A binder for this site had to satisfy several kinds of chemistry at once: a strand offering backbone hydrogen bonds, a helical surface bearing aromatic and aliphatic side chains, and charged and polar groups that are costly to take out of water. The target was a cyanobacterial protein, the cytotoxic translational repressor of a toxin-antitoxin stability system, and the binder was a nanobody. All the structures and binding effects here were computed rather than measured.

Target sequence: MLAVNREVRYAKSFLIDLKNLEPAAYQRVYNFVFIEFADKSPLHCLPELRQLDSDGIFHRFTLDNYLIGIEIRGQIVKFLRVVPMPDV

Starting nanobody: QLQLVESGGGLVQPGGSLRLSCEASGFTSNIILMGWYRQAPGKQRELVAFIRSRGRTDYADSVKGRFTISRDNAKNTVYLQMNSLRPEDTAIYYCATKKLTDGGSLVLERYWGKGTPVTVSS

Co-folded model of the target and the binder:
Amino acid sequence: MLAVNREVRYAKSFLIDLKNLEPAAYQRVYNFVFIEFADKSPLHCLPELRQLDSDGIFHRFTLDNYLIGIEIRGQIVKFLRVVPMPDV
Amino acid sequence: QLQLVESGGGLVQPGGSLRLSCEASGFTSNIILMGWYRQAPGKQRELVAFIRSRGRTDYADSVKGRFTISRDNAKNTVYLQMNSLRPEDTAIYYCATKKLTDGGSLVLERYWGKGTPVTVSS
Repeated sequence: MLAVNREVRYAKSFLIDLKNLEPAAYQRVYNFVFIEFADKSPLHCLPELRQLDSDGIFHRFTLDNYLIGIEIRGQIVKFLRVVPMPDV
Repeated sequence: QLQLVESGGGLVQPGGSLRLSCEASGFTSNIILMGWYRQAPGKQRELVAFIRSRGRTDYADSVKGRFTISRDNAKNTVYLQMNSLRPEDTAIYYCATKKLTDGGSLVLERYWGKGTPVTVSS
């Protein structure tokens, strides 16, 4: 197995957001961040990944009806927030 | 410093049953989930089942209704009861854990056992 093994970290704010999600969303996001992503860590497979800052450190991606904010520094990916998508 | 030891694999006929065990030893604090992955020859390792620290379980679709994961918290041991076994269940079964470490942010660590082979053949 030659998976790319980035270090995955979670801000306490992310864990608080996660605990506040409705049960179905909690299950979906939990499985994604602790199982699916943690097993493979491929950034190019993140749904609708978008860079937020000019230095390429902060990004967001979408999962169902939620936006997930992350920080990428070298081989470290840190999950920062999970919030509902805006109504537009 | 976390070690995982699997046991219970073997040769079994289609329709038969096996019970796998995985004992975690060493620094077992802050384990958030334990589970089983399997790898058949020439295939990618795939998730079979996992159990979270609070007891919730999840299964791959291919094993739902046939496999049951359970845990003995007193022994840091996880079990996989495999019923109605099929030839496509033939694989090396790996125990795996994920734990969070302390720090300014919580770091995810992954641990694997050496695997226990299961062969389902007539």

Residues were numbered sequentially along each chain, not by an antibody scheme. In the starting model, the binder's CDR3 ran along the target strand from E7 to Y10, while CDR1 and CDR2 faced helical target residues from Q27 to I35. Each round made one substitution in the parent sequence, meaning the best design up to that point.

## Round 1: V107W

Judged against the parent sequence, the V107W variant's predicted hold on the target was looser. The valine in CDR3 had rested against target E7 and R9, between two binder residues that paired with the target's backbone. With tryptophan, the binder could not be placed reliably. Perhaps the large ring did not fit beside the paired strands. Valine stayed.

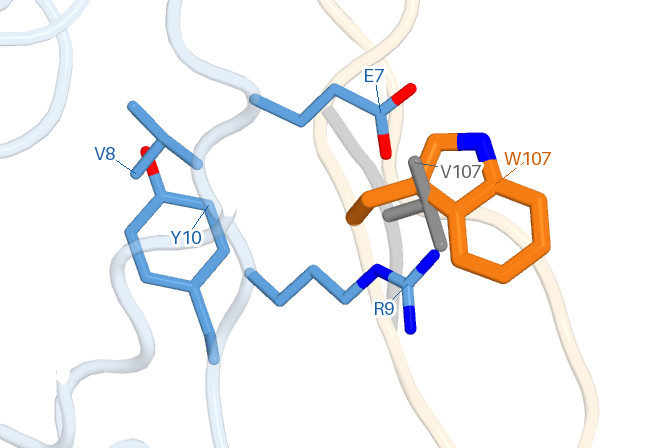
V107W near target E7, V8, R9 and Y10, with the old side chain in gray, the new one in orange and target residues in blue. The close-ups each come from a single predicted structure, whose polar contacts are dashed; some don't hold up in repeat predictions, and the text doesn't count them.

## Round 2: L108G

The model said that L108G weakened the interface. This CDR3 leucine had done two jobs: its backbone hydrogen-bonded to that of target V8, and its side chain nestled against V8, Y10 and A38. The variant gave no dependable pose, but glycine would be expected to remove that packing and make the backbone floppier. Leucine was retained.

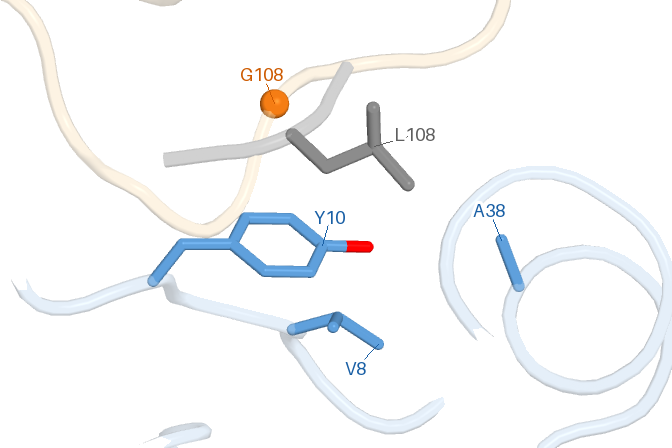
L108G, laid onto the parent's pose, with target V8, Y10 and A38.

## Round 3: K98H

For K98H, the predicted direction of binding was downward. The CDR3 lysine had formed a salt bridge with target D39 and hydrogen bonds to the backbone of F34 and I35. Histidine's contacts were uncertain, though a shorter, mostly neutral side chain would probably struggle to replace those bonds. The substitution was dropped.

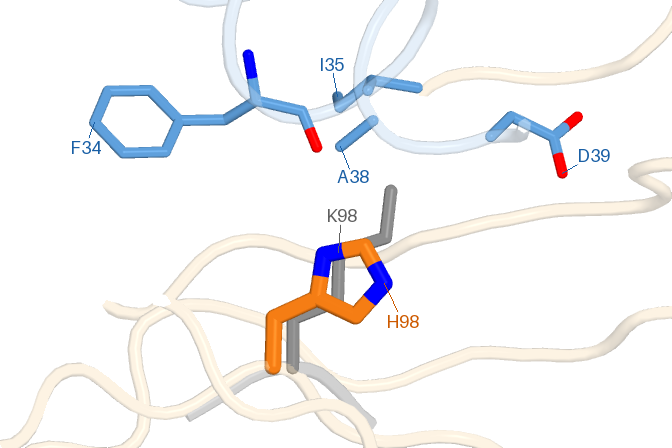
K98H beside target F34, I35, A38 and D39.

## Round 4: R52Y

If R52Y were made, the model suggested, binding would probably be compromised. In CDR2, the arginine had hydrogen-bonded to target Q27 and N31 and leaned on Y30. No trustworthy arrangement emerged for tyrosine, whose rigid ring may have crowded the helix. The parent sequence stood.

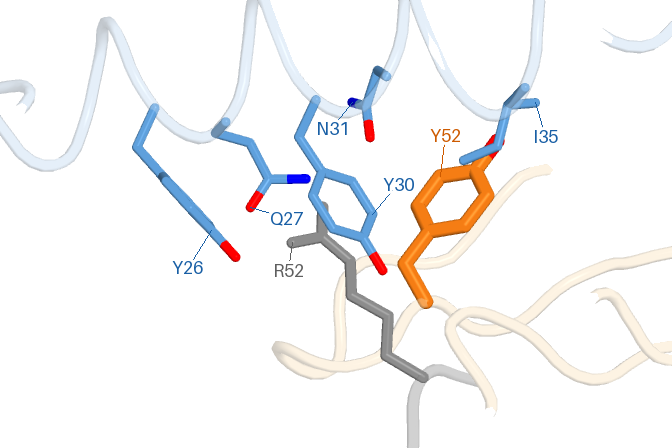
R52Y with target Y26, Q27, Y30, N31 and I35.

## Round 5: K98L

When K98L was assessed, the binder underperformed the parent sequence in the prediction. Its position on the target was unresolved, but leucine could offer neither a charge to target D39 nor side-chain hydrogen bonds to the backbone of F34 and I35. Together with histidine, it suggested that this position needed lysine's long reach and charged tip. Lysine stayed.

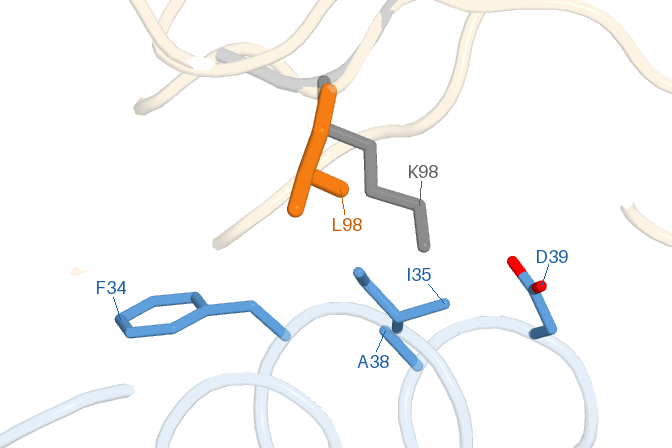
K98L, superimposed on the parent's pose, with target F34, I35, A38 and D39.

## Round 6: L108M

Compared with the parent sequence, L108M had a looser computed grip. Methionine kept the hydrophobic character facing target V8, Y10 and A38, yet the model could not settle on a complex. Being greasy was apparently not enough, and leucine's branched shape may have mattered too. Leucine was kept.

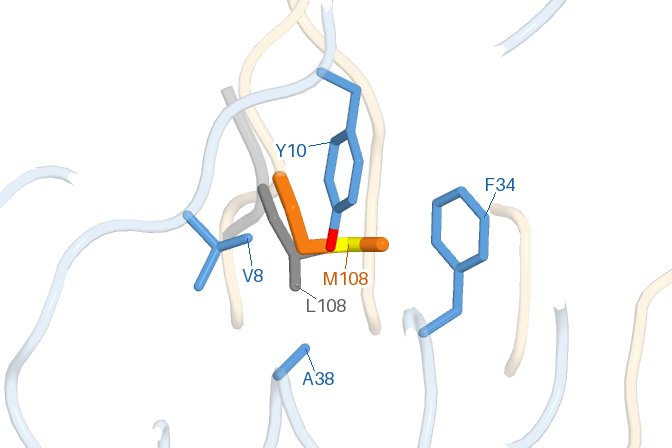
L108M among target V8, Y10, F34 and A38.

## Round 7: S105L

According to the model, S105L weakened the interface. The small CDR3 serine had touched target R9, and where leucine would sit remained unclear. A larger, nonpolar group may have been a poor neighbor for this charged part of the target. Serine remained.

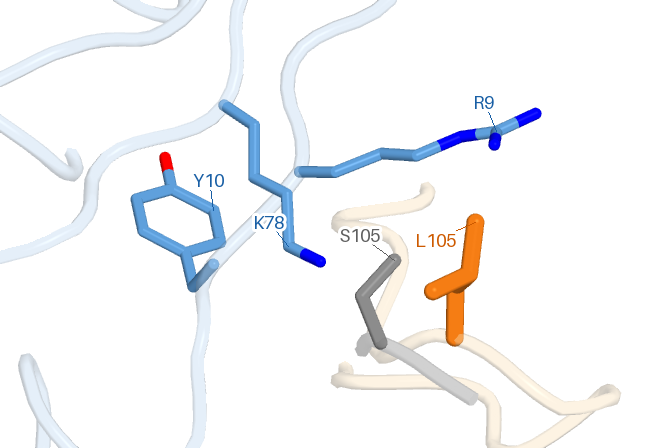
S105L near target R9, Y10 and K78.

## Round 8: L106M

With L106M, predicted binding moved upward. Like leucine, methionine at this CDR3 position paired its backbone with target Y10 and lay against L15, but it also reached K12. Elsewhere, binder I32 gained a backbone hydrogen bond to target Y30, while binder L33 lost its contact with that residue. The flexible, unbranched chain may have let the binder seat itself more comfortably. This variant became the parent sequence.

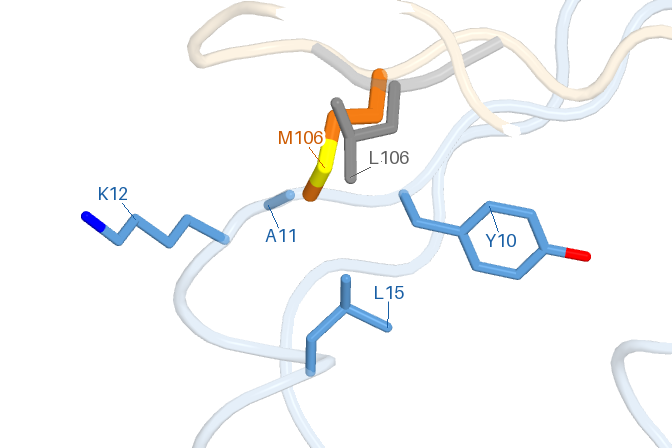
L106M alongside target Y10, A11, K12 and L15.

## Round 9: L100V

Making L100V would be expected to compromise binding severely. The CDR3 leucine had pressed against the ring of target Y10, and the valine variant had no well-defined placement. Valine is only one carbon smaller, but it branches closer to the backbone, so it plausibly fell short of the ring or distorted the loop. Leucine stayed.

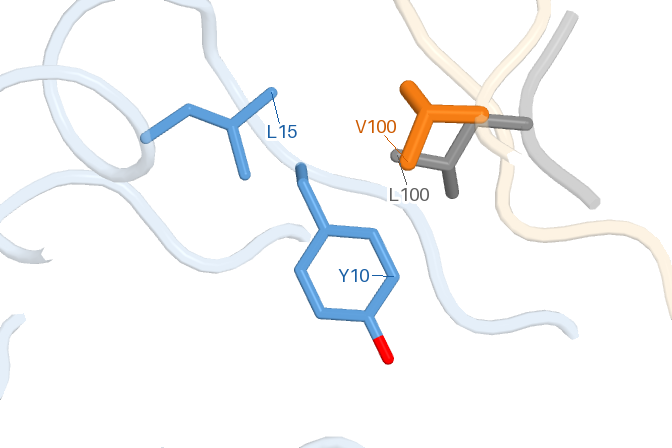
L100V with target Y10 and L15.

## Round 10: R54G

On assessment, R54G outperformed the parent sequence in predicted binding. Neither arginine nor glycine at this CDR2 position made a lasting contact with the target, so the changes lay elsewhere. Binder D102 gained a salt bridge with target K12, binder L100 met target F34, and framework R45 touched target M1, while binder M106 let go of K12.

Glycine can adopt backbone angles that other residues find difficult, and it may have relaxed the loop, but the contacts did not establish a cause. R54G was carried forward with L106M.

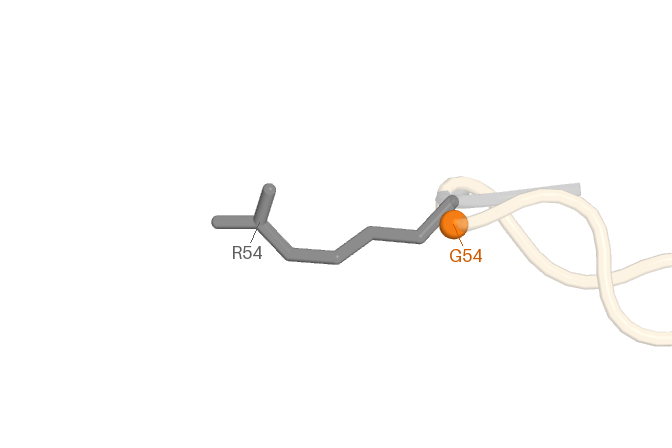
R54G, with no target residue close enough to be drawn.

## Round 11: M106I

Set against the parent sequence, the modelled hold of M106I was neither firmer nor looser. Isoleucine preserved the backbone bond to target Y10 and the contact with L15, and added packing against Y10 and K12. Touching more of the target therefore did not guarantee a better prediction. Methionine was retained.

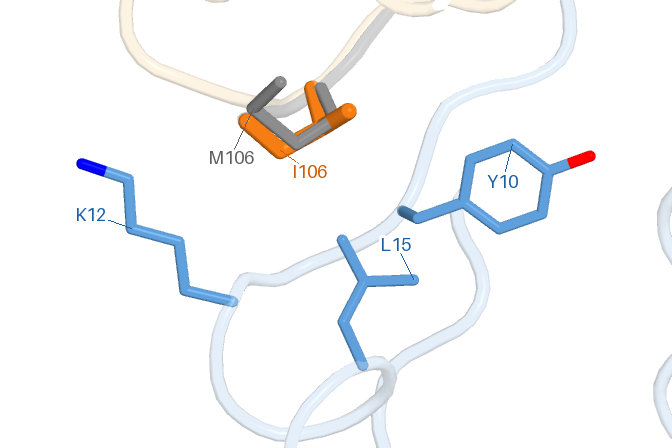
M106I beside target Y10, K12 and L15.

## Round 12: M106D

The model indicated that M106D weakened the interface. Aspartate still paired with the backbone of target Y10 and touched L15, but binder L100 lost target F34, and binder D102 lost its salt bridge to target K12. A carboxylate beside a hydrophobic leucine probably paid a price for shedding water, and it formed no salt bridge of its own in return. The parent sequence was unchanged.

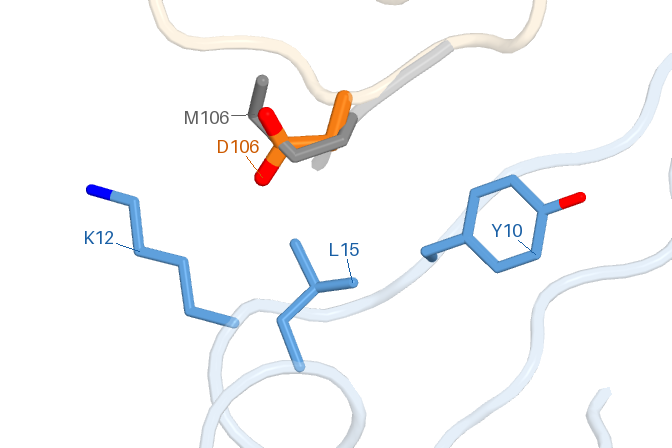
M106D near target Y10, K12 and L15.

## Round 13: V107Y

For V107Y, computed binding went sharply downward. Valine's contacts with target E7 and R9 gave way to a complex too uncertain to interpret. Both aromatic replacements had now fared badly here, suggesting that this stretch suited a compact residue with valine's preference for strand geometry. Valine stayed.

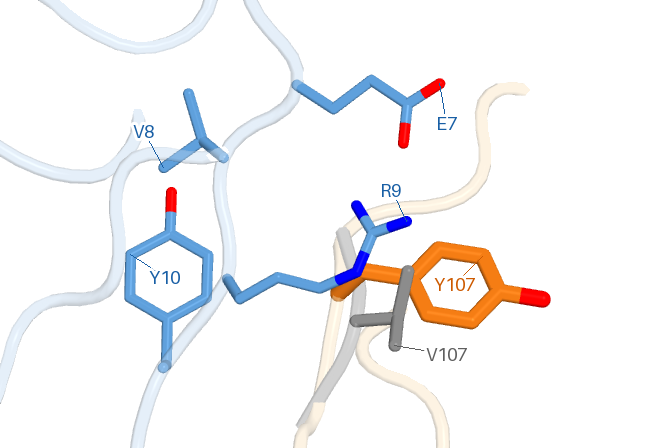
V107Y with target E7, V8, R9 and Y10.

## Round 14: R56Q

If R56Q were made, predicted binding would be essentially untouched. Glutamine at this CDR2 position kept a hydrogen bond to target Q27, though not arginine's packing against it. Binder D58 gained a hydrogen bond to target N31, and binder R45 left target M1. The positive charge seemed dispensable when another flexible, polar residue took over, but with no clear gain, arginine remained.

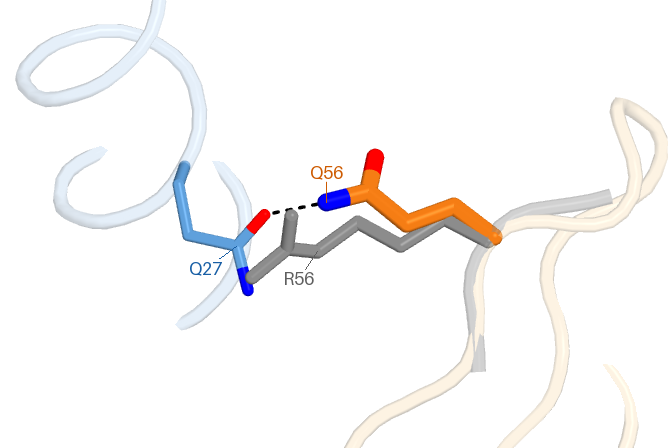
R56Q next to target Q27.

## Round 15: I32W

Once assessed, I32W fell far short of the parent sequence in the prediction. The CDR1 isoleucine had sat against target F34 and made a backbone hydrogen bond to Y30. The variant could not be positioned with confidence, and a likely reason was too little room for tryptophan beside those aromatic rings. Isoleucine was kept.

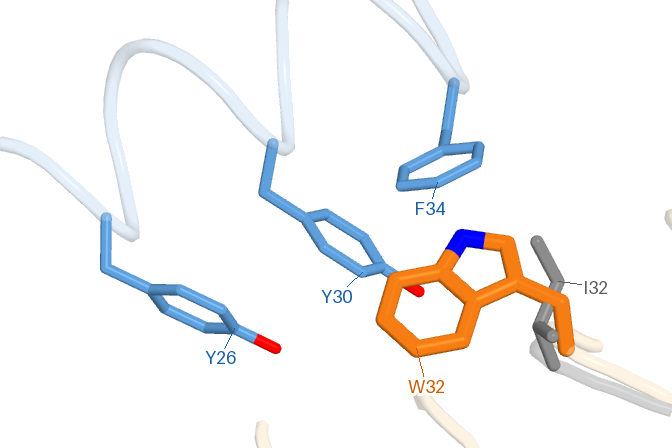
I32W, overlaid on the parent's pose, with target Y26, Y30 and F34.

## Round 16: M106W

Relative to the parent sequence, M106W was predicted to hold the target more loosely. Tryptophan kept the backbone bond to target Y10 and the contact with L15, and also leaned on Y10. However, binder R45 lost target M1, and the salt bridge from binder D102 to target K12 disappeared, as it had with aspartate. The bulky ring may have been accommodated at the expense of the surrounding loop. Methionine stayed.

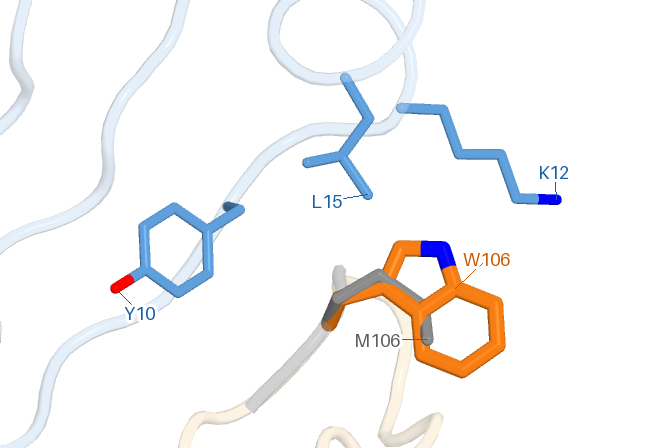
M106W alongside target Y10, K12 and L15.

## Round 17: R52T

The model said that R52T strengthened the interface. Threonine kept the packing against target Y30 while giving up arginine's hydrogen bonds to Q27 and N31. Binder D58 now bonded to target N31, binder R56 exchanged its hydrogen bond to target Q27 for one to N31, and binder R45 lost target M1.

Read alongside tyrosine's result, this suggested that a small residue at position 52 left its neighbors room to engage the helix. The D58 bond alone was an unlikely explanation, since it had also appeared with R56Q without a gain. R52T joined the parent sequence.

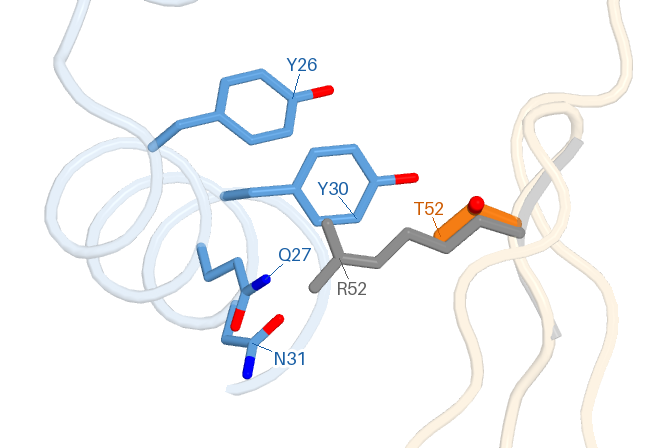
R52T with target Y26, Q27, Y30 and N31.

## Round 18: R56Y

With R56Y, the predicted direction of binding was downward. Tyrosine still lay against target Q27, but arginine's hydrogen bond to N31 was gone, and so was the one from binder D58. Since glutamine had been tolerated in an earlier parent, the trouble was probably a stiff ring disturbing this polar network more than the loss of charge. Arginine was retained.

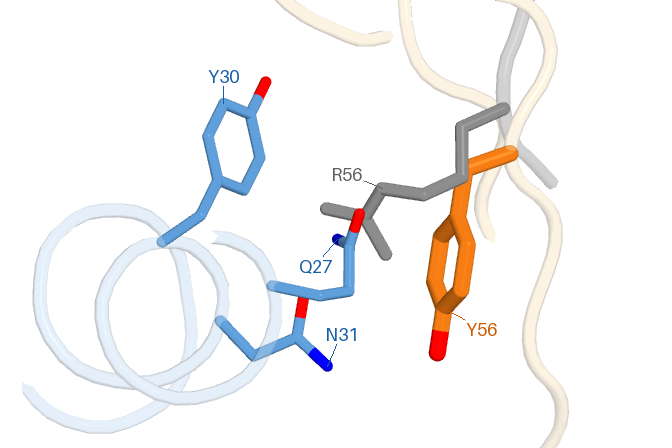
R56Y near target Q27, Y30 and N31.

## What the predictions favored

The best design combined L106M, R54G and R52T, and its predicted binding ranked far above that of the starting nanobody.

Final sequence: QLQLVESGGGLVQPGGSLRLSCEASGFTSNIILMGWYRQAPGKQRELVAFITSGGRTDYADSVKGRFTISRDNAKNTVYLQMNSLRPEDTAIYYCATKKLTDGGSMVLERYWGKGTPVTVSS

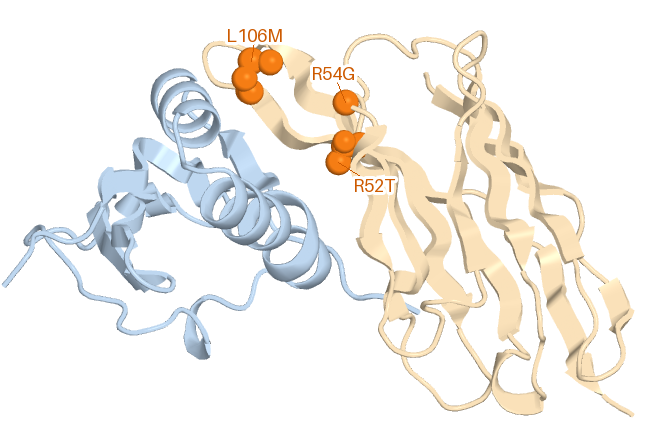
The whole final complex, with the target in pale blue, the binder in pale orange and the side chains that differ from the start as orange spheres.

In this confidently modelled interface, CDR3 paired with the target strand through the backbones of binder M106 and L108, bonded to target Y10 and V8 respectively. The predictions favored medium-sized hydrophobic side chains along this stretch: methionine or isoleucine at binder position 106, valine at 107 and leucine at 108. They also favored leucine at binder position 100, against target Y10 and F34, and isoleucine at binder position 32, against F34.

Around that packing, binder K98 supplied a positive charge for target D39, and binder D102, never itself varied, supplied a negative one for target K12. In CDR2, the predictions preferred a small threonine at 52, glycine at 54, and a flexible hydrogen-bonding residue such as arginine or glutamine at 56.

The changes to avoid in the binder were aromatic rings at 32, 52, 56, 106 and 107, aspartate at 106, leucine in place of the small serine at 105, loss of the lysine at 98, and shortening or reshaping the leucines at 100 and 108. Overall, the predictions favored a binder that kept its strand pairing and salt bridges, with side chains sized to fit the surface beneath them.